The target was the hemin receptor of Pyruvatibacter mobilis. Its site was a helical surface on which nonpolar side chains and glycines lay among charged and polar residues.

Target sequence: MTPEQVDVVRSSFEVVADRADDAARHFYKKLFSIAPEVRPMFTSDMKAQGRMFVSMLSNVVDRLDRPEEIAPLLEGLAIRHRDYGVRPEHYGPVGAALLYAIAYVHQDEFNREIRGAWVEAFSLLANGMIESAENQVFSSTAAE

The starting binder was a nanobody: EVQLVESGGGLVQAGGSLRLSCVASGITFRSYFMAWYRQPPGNERDWVATIISGRILYADSVKGRFTVSRDNAKNTLYLQMNSLEPEDTATYYCWDMLYDIWGQGTLVTVSS

Here is the predicted structure of the unmutated complex.
């Protein structure tokens, strides 16, 4: 990501954070629409889960320019998602749902620059989570 | 303005091969979040394969037989399908996940 793209994502996230409940609700609505099989992985308290989702996104956004600080965060996320039964095919639908929610809360202010910056950010995060999950399978059996 | 167009479908005998193409227009392939899905006649759409930031993930039913590749200069995603079986008969769709656009589909019929 370029420094300009990091700034765009951070500014965009302020809008998301100001409308966190709306963002989270539309994220889960879209996610369950395109990947209904993941719905049982979530608790009945969707409002609390929505706040946790936005909080985690905030932590990632704060560290976009420090990859060494992101890697441990992604490892923890990957382990928890694997324990919940998340499979590799779910990372795409998650990205689609995220971009949908961001576009929703920006309304008419959403544009190709904002979308492009978030696409790069999510690509970085998803690749890191997929790599962490794969390394955990092989590393836990052979690594010492 | 942004469109995905699949091609390369057709009738093929079991054991045969086909290569499907998905051409993007109105965007440059800067997103690596593309997927192939298929819809068998009378059934729901099934996941086939996903490309995420240069990683490629396959459904177990196609692993080892299908290969995804891309040509960024042509804005094209490919699905090479080998050792085709009648169960692979479906309309195949490409999907750009982050722009949330689908192609119109291309029909693949595998005869026994």

All structures and outcomes described here were predicted, and none was measured. Numbering runs sequentially along each chain, without an antibody scheme. Each trial made replacements in the reference, the best binder so far, and was compared with it.

Once S31G was introduced, in the first trial, the binder was predicted to bind about as before. The CDR1 serine had only grazed target V119, and glycine made no lasting contact. Binder L98 also lost its packing against target L99, at no evident cost. The starting design remained the reference.

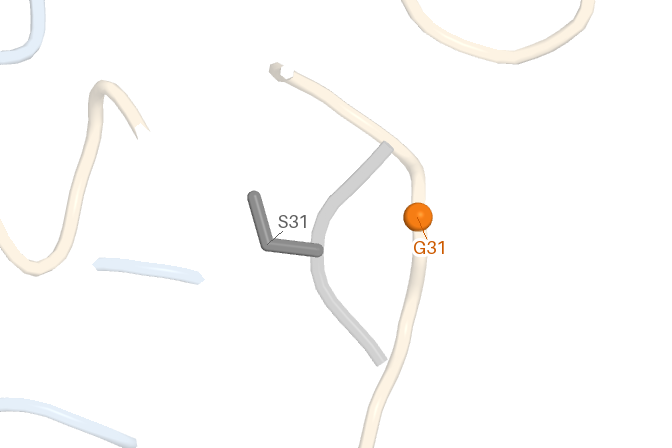
S31G, with the old binder laid onto the new pose, the old side chain gray and the new residue orange; target residues, blue in close-ups, are too distant to be drawn here. These views use one predicted model apiece and draw its polar contacts as dashes; the discussion ignores those that don't recur across predictions.

For W95M+M97I, the predicted call was worse. In CDR3, W95 had rested against target I34 and P93, and M97 against target G92. The variant could not be placed reliably, so its contacts were unknown. Losing the broad tryptophan ring or adding a branched side chain may have spoiled the fit, and neither replacement was kept.

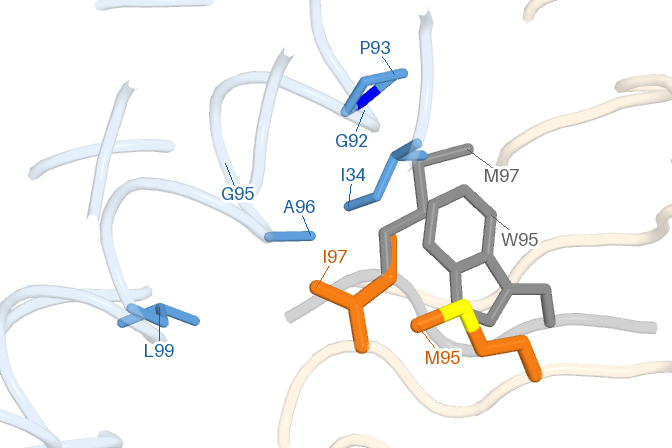
W95M+M97I, with target I34, G92, P93, G95, A96 and L99.

In the modelling, D100N appeared to be neutral. The CDR3 aspartate had formed a salt bridge with target K30, which the uncharged asparagine scarcely reached, and binder L98 lost contact with target L99. The bridge perhaps contributed little, as is common when water competes for both charges. The reference kept D100.

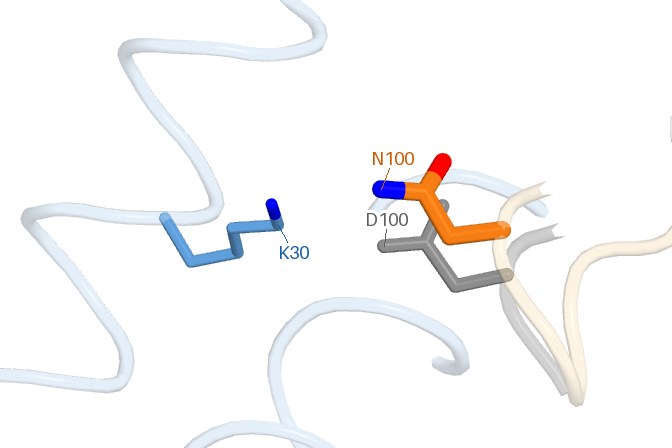
D100N, with target K30.

With F33Q+S53Y in place, the binder was expected to bind more loosely. F33 in CDR1 had packed against target F122 and S123, while S53 in CDR2 had lightly touched target S123 and N127. No dependable pose emerged to show whether the lost ring at one position or the added bulk at the other mattered more. The pair was dropped.

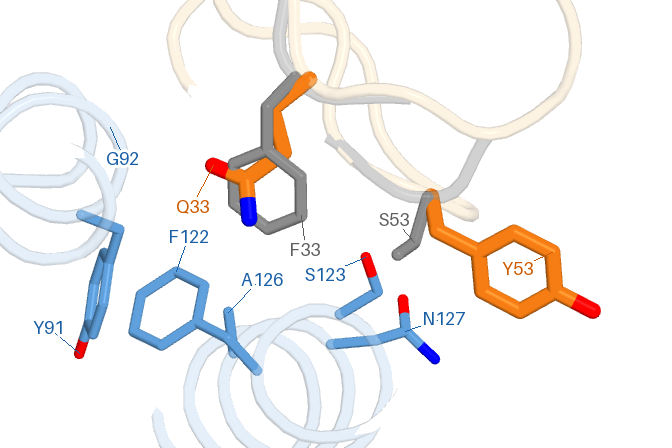
F33Q+S53Y laid onto the earlier design's pose, with target Y91, G92, F122, S123, A126 and N127.

For G26Y+I52L, the computed call was no real difference. In CDR1, G26 had brushed target R112, and tyrosine found no steady partner. In CDR2, leucine turned the glancing contacts of I52 with target Y91 and I130 into closer packing. The pair nevertheless brought no advantage and was not retained.

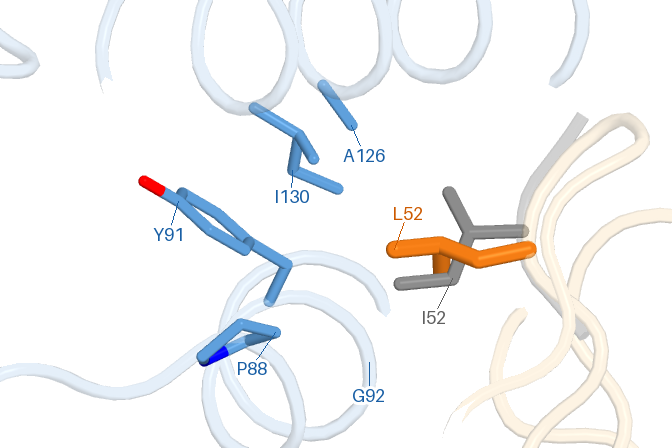
I52L, with target P88, Y91, G92, A126 and I130.

According to the prediction, L57E+Y99T appeared to compromise binding. Binder L57 had lain against target P88, and binder Y99 against target R115; the variant had no trustworthy pose. A carboxylate would plausibly suit the nonpolar proline poorly, especially near acidic target residues, but this trial could not separate the two replacements. The reference stood.

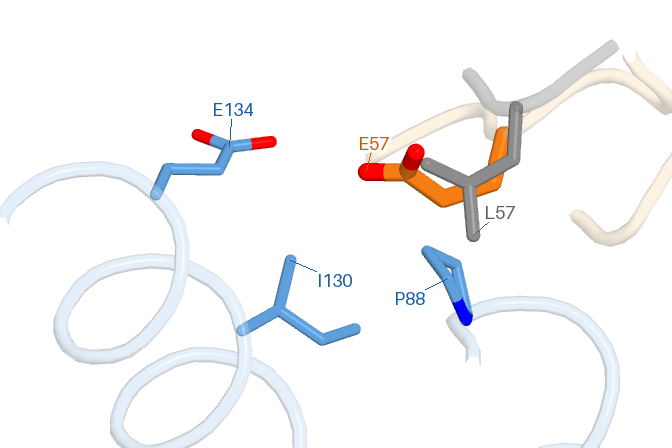
L57E, with target P88, I130 and E134.

After R30N was made, the modelled binder held the target much as before. The CDR1 arginine had made only marginal contact with target E120, and the shorter asparagine made none that persisted. Binder L98 again came away from target L99. There was apparently little to lose, and R30 stayed.

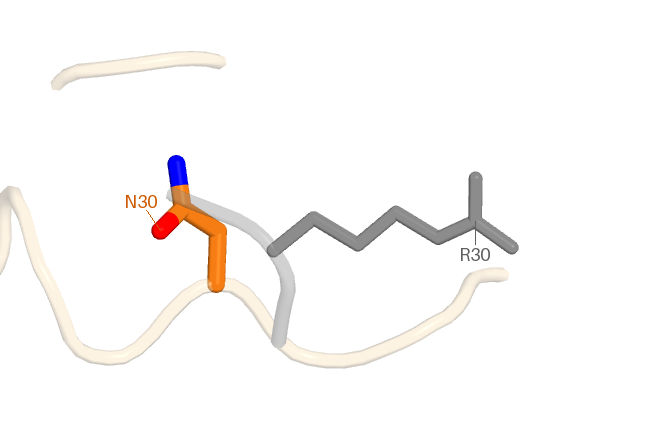
R30N, with the old binder laid onto the new pose and no target residue near enough to draw.

For S53D+L57V, the predicted call was essentially no change. Binder D53 packed against target N127 and hydrogen-bonded to it, where serine had merely skimmed it. Binder V57 gave up leucine's contact with target P88 and just reached target E89, while binder L98 lost target L99. Gains and losses may have cancelled, or all been small. Neither replacement was carried forward.

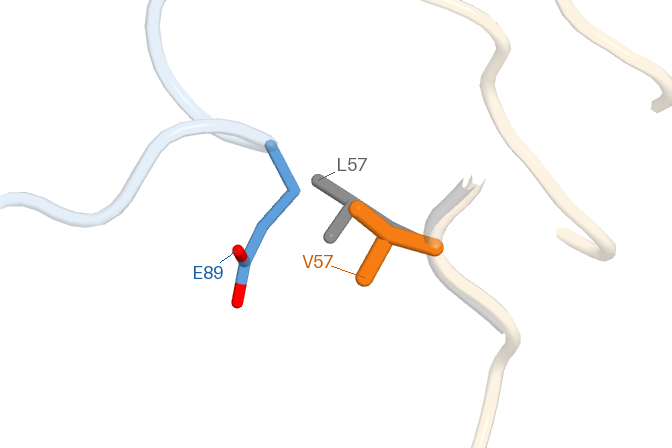
L57V, with the old binder laid onto the new pose and target E89 drawn.

By computation, Y99G appeared to be neutral. Removing the CDR3 ring ended its packing against target R115, while binder W47 gained contact with target P88 and binder I52 with target Y91. The tyrosine thus seemed dispensable, which cast suspicion on L57E in the earlier pair, although threonine need not behave like glycine. The reference was unchanged.

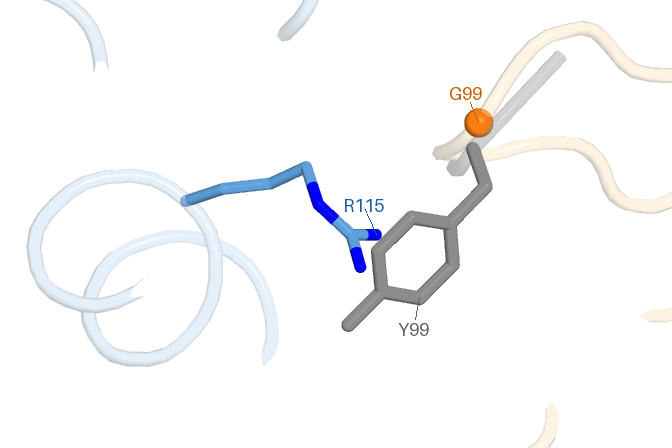
Y99G, with target R115.

Once M97F+L98M was introduced, the binder was predicted to bind far more tightly. Binder F97 kept methionine's contact with target G92 and added target F122. Binder M98 preserved leucine's packing against target L99 and V119 and its backbone hydrogen bond to target R115, and also reached target G95 and F122. Elsewhere, binder R30 formed a salt bridge with target E120, and binder W47 and I52 settled against target P88 and Y91, respectively.

Glycines leave shallow hollows on a helix, and a flat ring beside a long, flexible side chain probably filled this surface more completely. The credit belonged to the pair, and the variant became the reference.

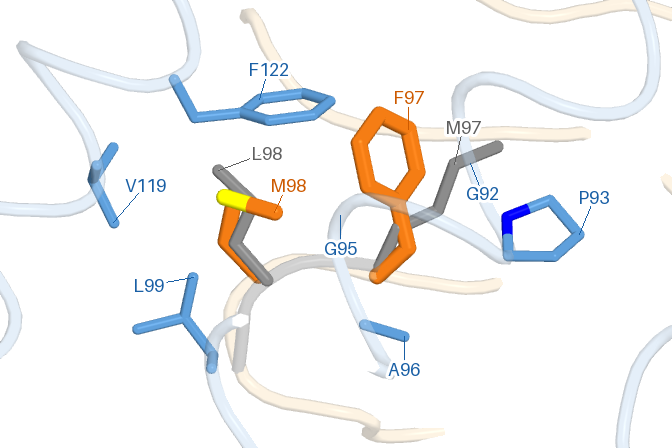
M97F+L98M, with target G92, P93, G95, A96, L99, V119 and F122.

For F33Y, the computed call was no appreciable difference. The binder's ring still lay against target V119 and S123, and tyrosine added a hydrogen bond to that serine, while the bridge from binder R30 to target E120 disappeared. An extra hydrogen bond was evidently not enough, and the reference kept F33.

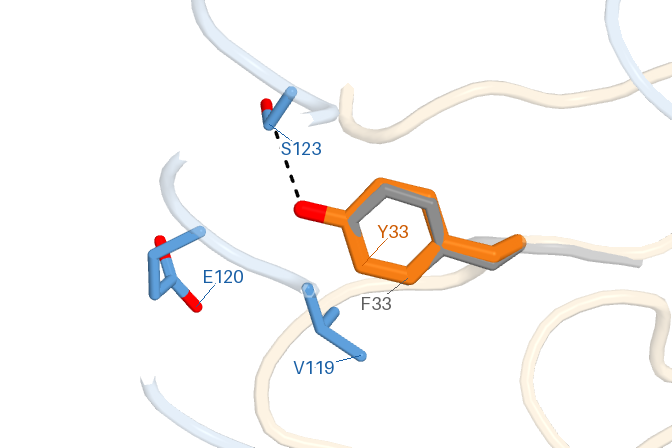
F33Y, with target V119, E120 and S123.

In the modelling, M98D appeared to weaken binding. Aspartate formed a salt bridge with target R115 but surrendered methionine's packing against target G95, L99, V119 and F122. The pose shifted: binder Y32, F97 and D100 gained contacts, while binder R30, F33 and R55 lost some. A short, charged side chain was probably a poor match for this nonpolar patch, even with an opposite charge nearby. M98 was retained.

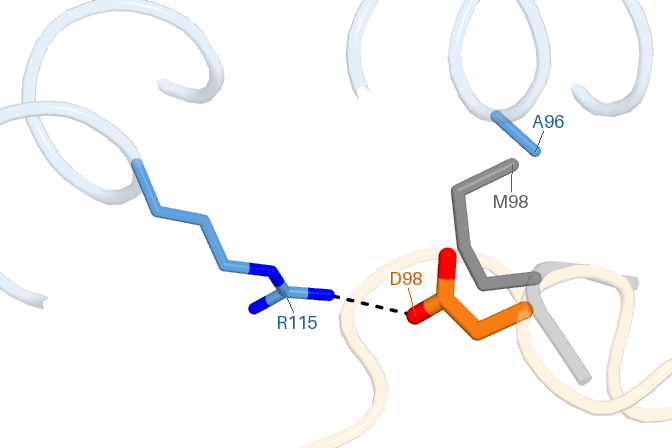
M98D, with the old binder laid onto the new pose and target A96 and R115 drawn.

With S53K+I56L in place, the binder was expected to bind more tightly. Binder S53 had only grazed target S123 and N127, whereas the longer lysine formed a salt bridge with target E120, which binder R30 relinquished. Binder position 56 had no steady target contact before or after. Lysine may have been a better-placed partner for the glutamate, although an indirect effect of L56 on the loop could not be excluded. Both replacements entered the reference.

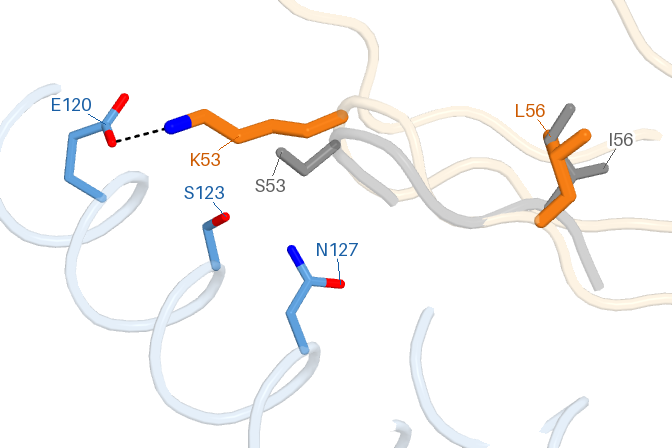
S53K+I56L, with target E120, S123 and N127.

For F33N, the predicted call was better. The binder exchanged ring packing against target V119, F122 and S123 for a hydrogen bond to S123. Binder I52 also gained packing against target S123 and N127, with a backbone hydrogen bond to the latter. Tyrosine had bonded to the same serine without benefit, so asparagine's smaller size may have mattered, letting CDR2 settle closer. The earlier glutamine was no clean comparison, being longer and accompanied by S53Y. This variant became the reference.

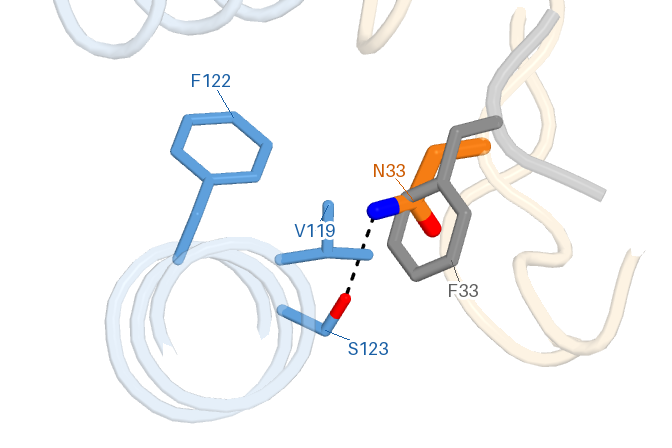
F33N, with target V119, F122 and S123.

According to the prediction, N33V+I52T appeared to compromise binding severely. Binder N33 had hydrogen-bonded to target S123, and binder I52 had packed against target Y91, S123, A126 and N127. No reliable pose was obtained for the variant. Valine cannot form a side-chain hydrogen bond and threonine offers less nonpolar surface than isoleucine, so either or both may have been responsible. The pair was discarded.

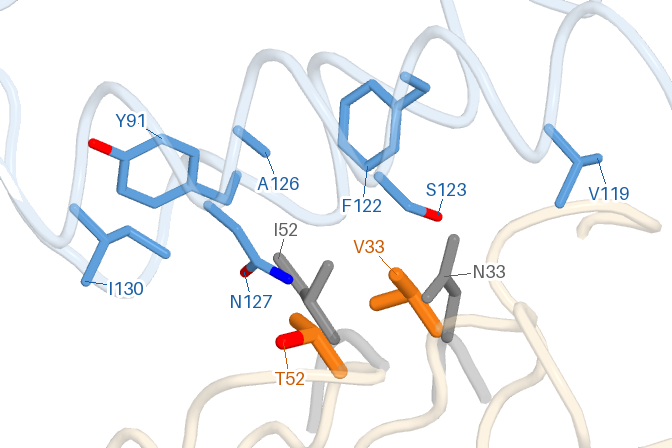
N33V+I52T laid onto the earlier design's pose, with target Y91, V119, F122, S123, A126, N127 and I130.

The best design overall carried F33N+S53K+I56L+M97F+L98M. It was predicted to bind far better than the starting nanobody, and its interface was modelled with confidence.

Final sequence: EVQLVESGGGLVQAGGSLRLSCVASGITFRSYNMAWYRQPPGNERDWVATIIKGRLLYADSVKGRFTVSRDNAKNTLYLQMNSLEPEDTATYYCWDFMYDIWGQGTLVTVSS

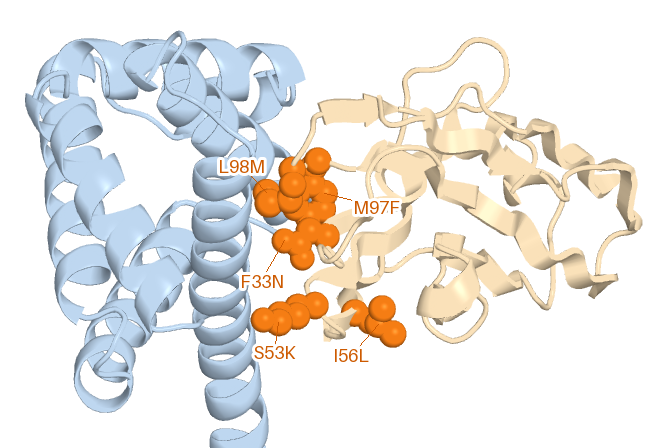
The whole final complex, with the target pale blue, the binder pale orange and the side chains that differ from the start as orange spheres.

Above all, the predictions favored large nonpolar side chains at binder positions 97 and 98, where phenylalanine and methionine together covered target G92, G95, L99, V119 and F122. Beside them, binder W95 lay across target I34, G92, P93 and A96. They also favored a small polar asparagine at binder position 33 facing target S123, an aliphatic side chain at binder position 52 against target Y91, and binder K53, tested only alongside L56, opposite target E120. Binder W47 and L57 supplied packing around target P88, and binder R55 paired with target E131 and E134, although W47 and R55 were never varied.

Binder positions 26, 30, 31, 99 and 100 each tolerated a replacement in the starting design. The clearest thing to avoid was a short acidic side chain at binder position 98. The predictions also disfavored paired replacements that removed the ring of binder W95, put a charge at 57, combined glutamine at 33 with tyrosine at 53, or exchanged N33 and I52 for valine and threonine. A new hydrogen bond or salt bridge did not by itself ensure better predicted binding, and seemed most useful when the central nonpolar packing stayed intact.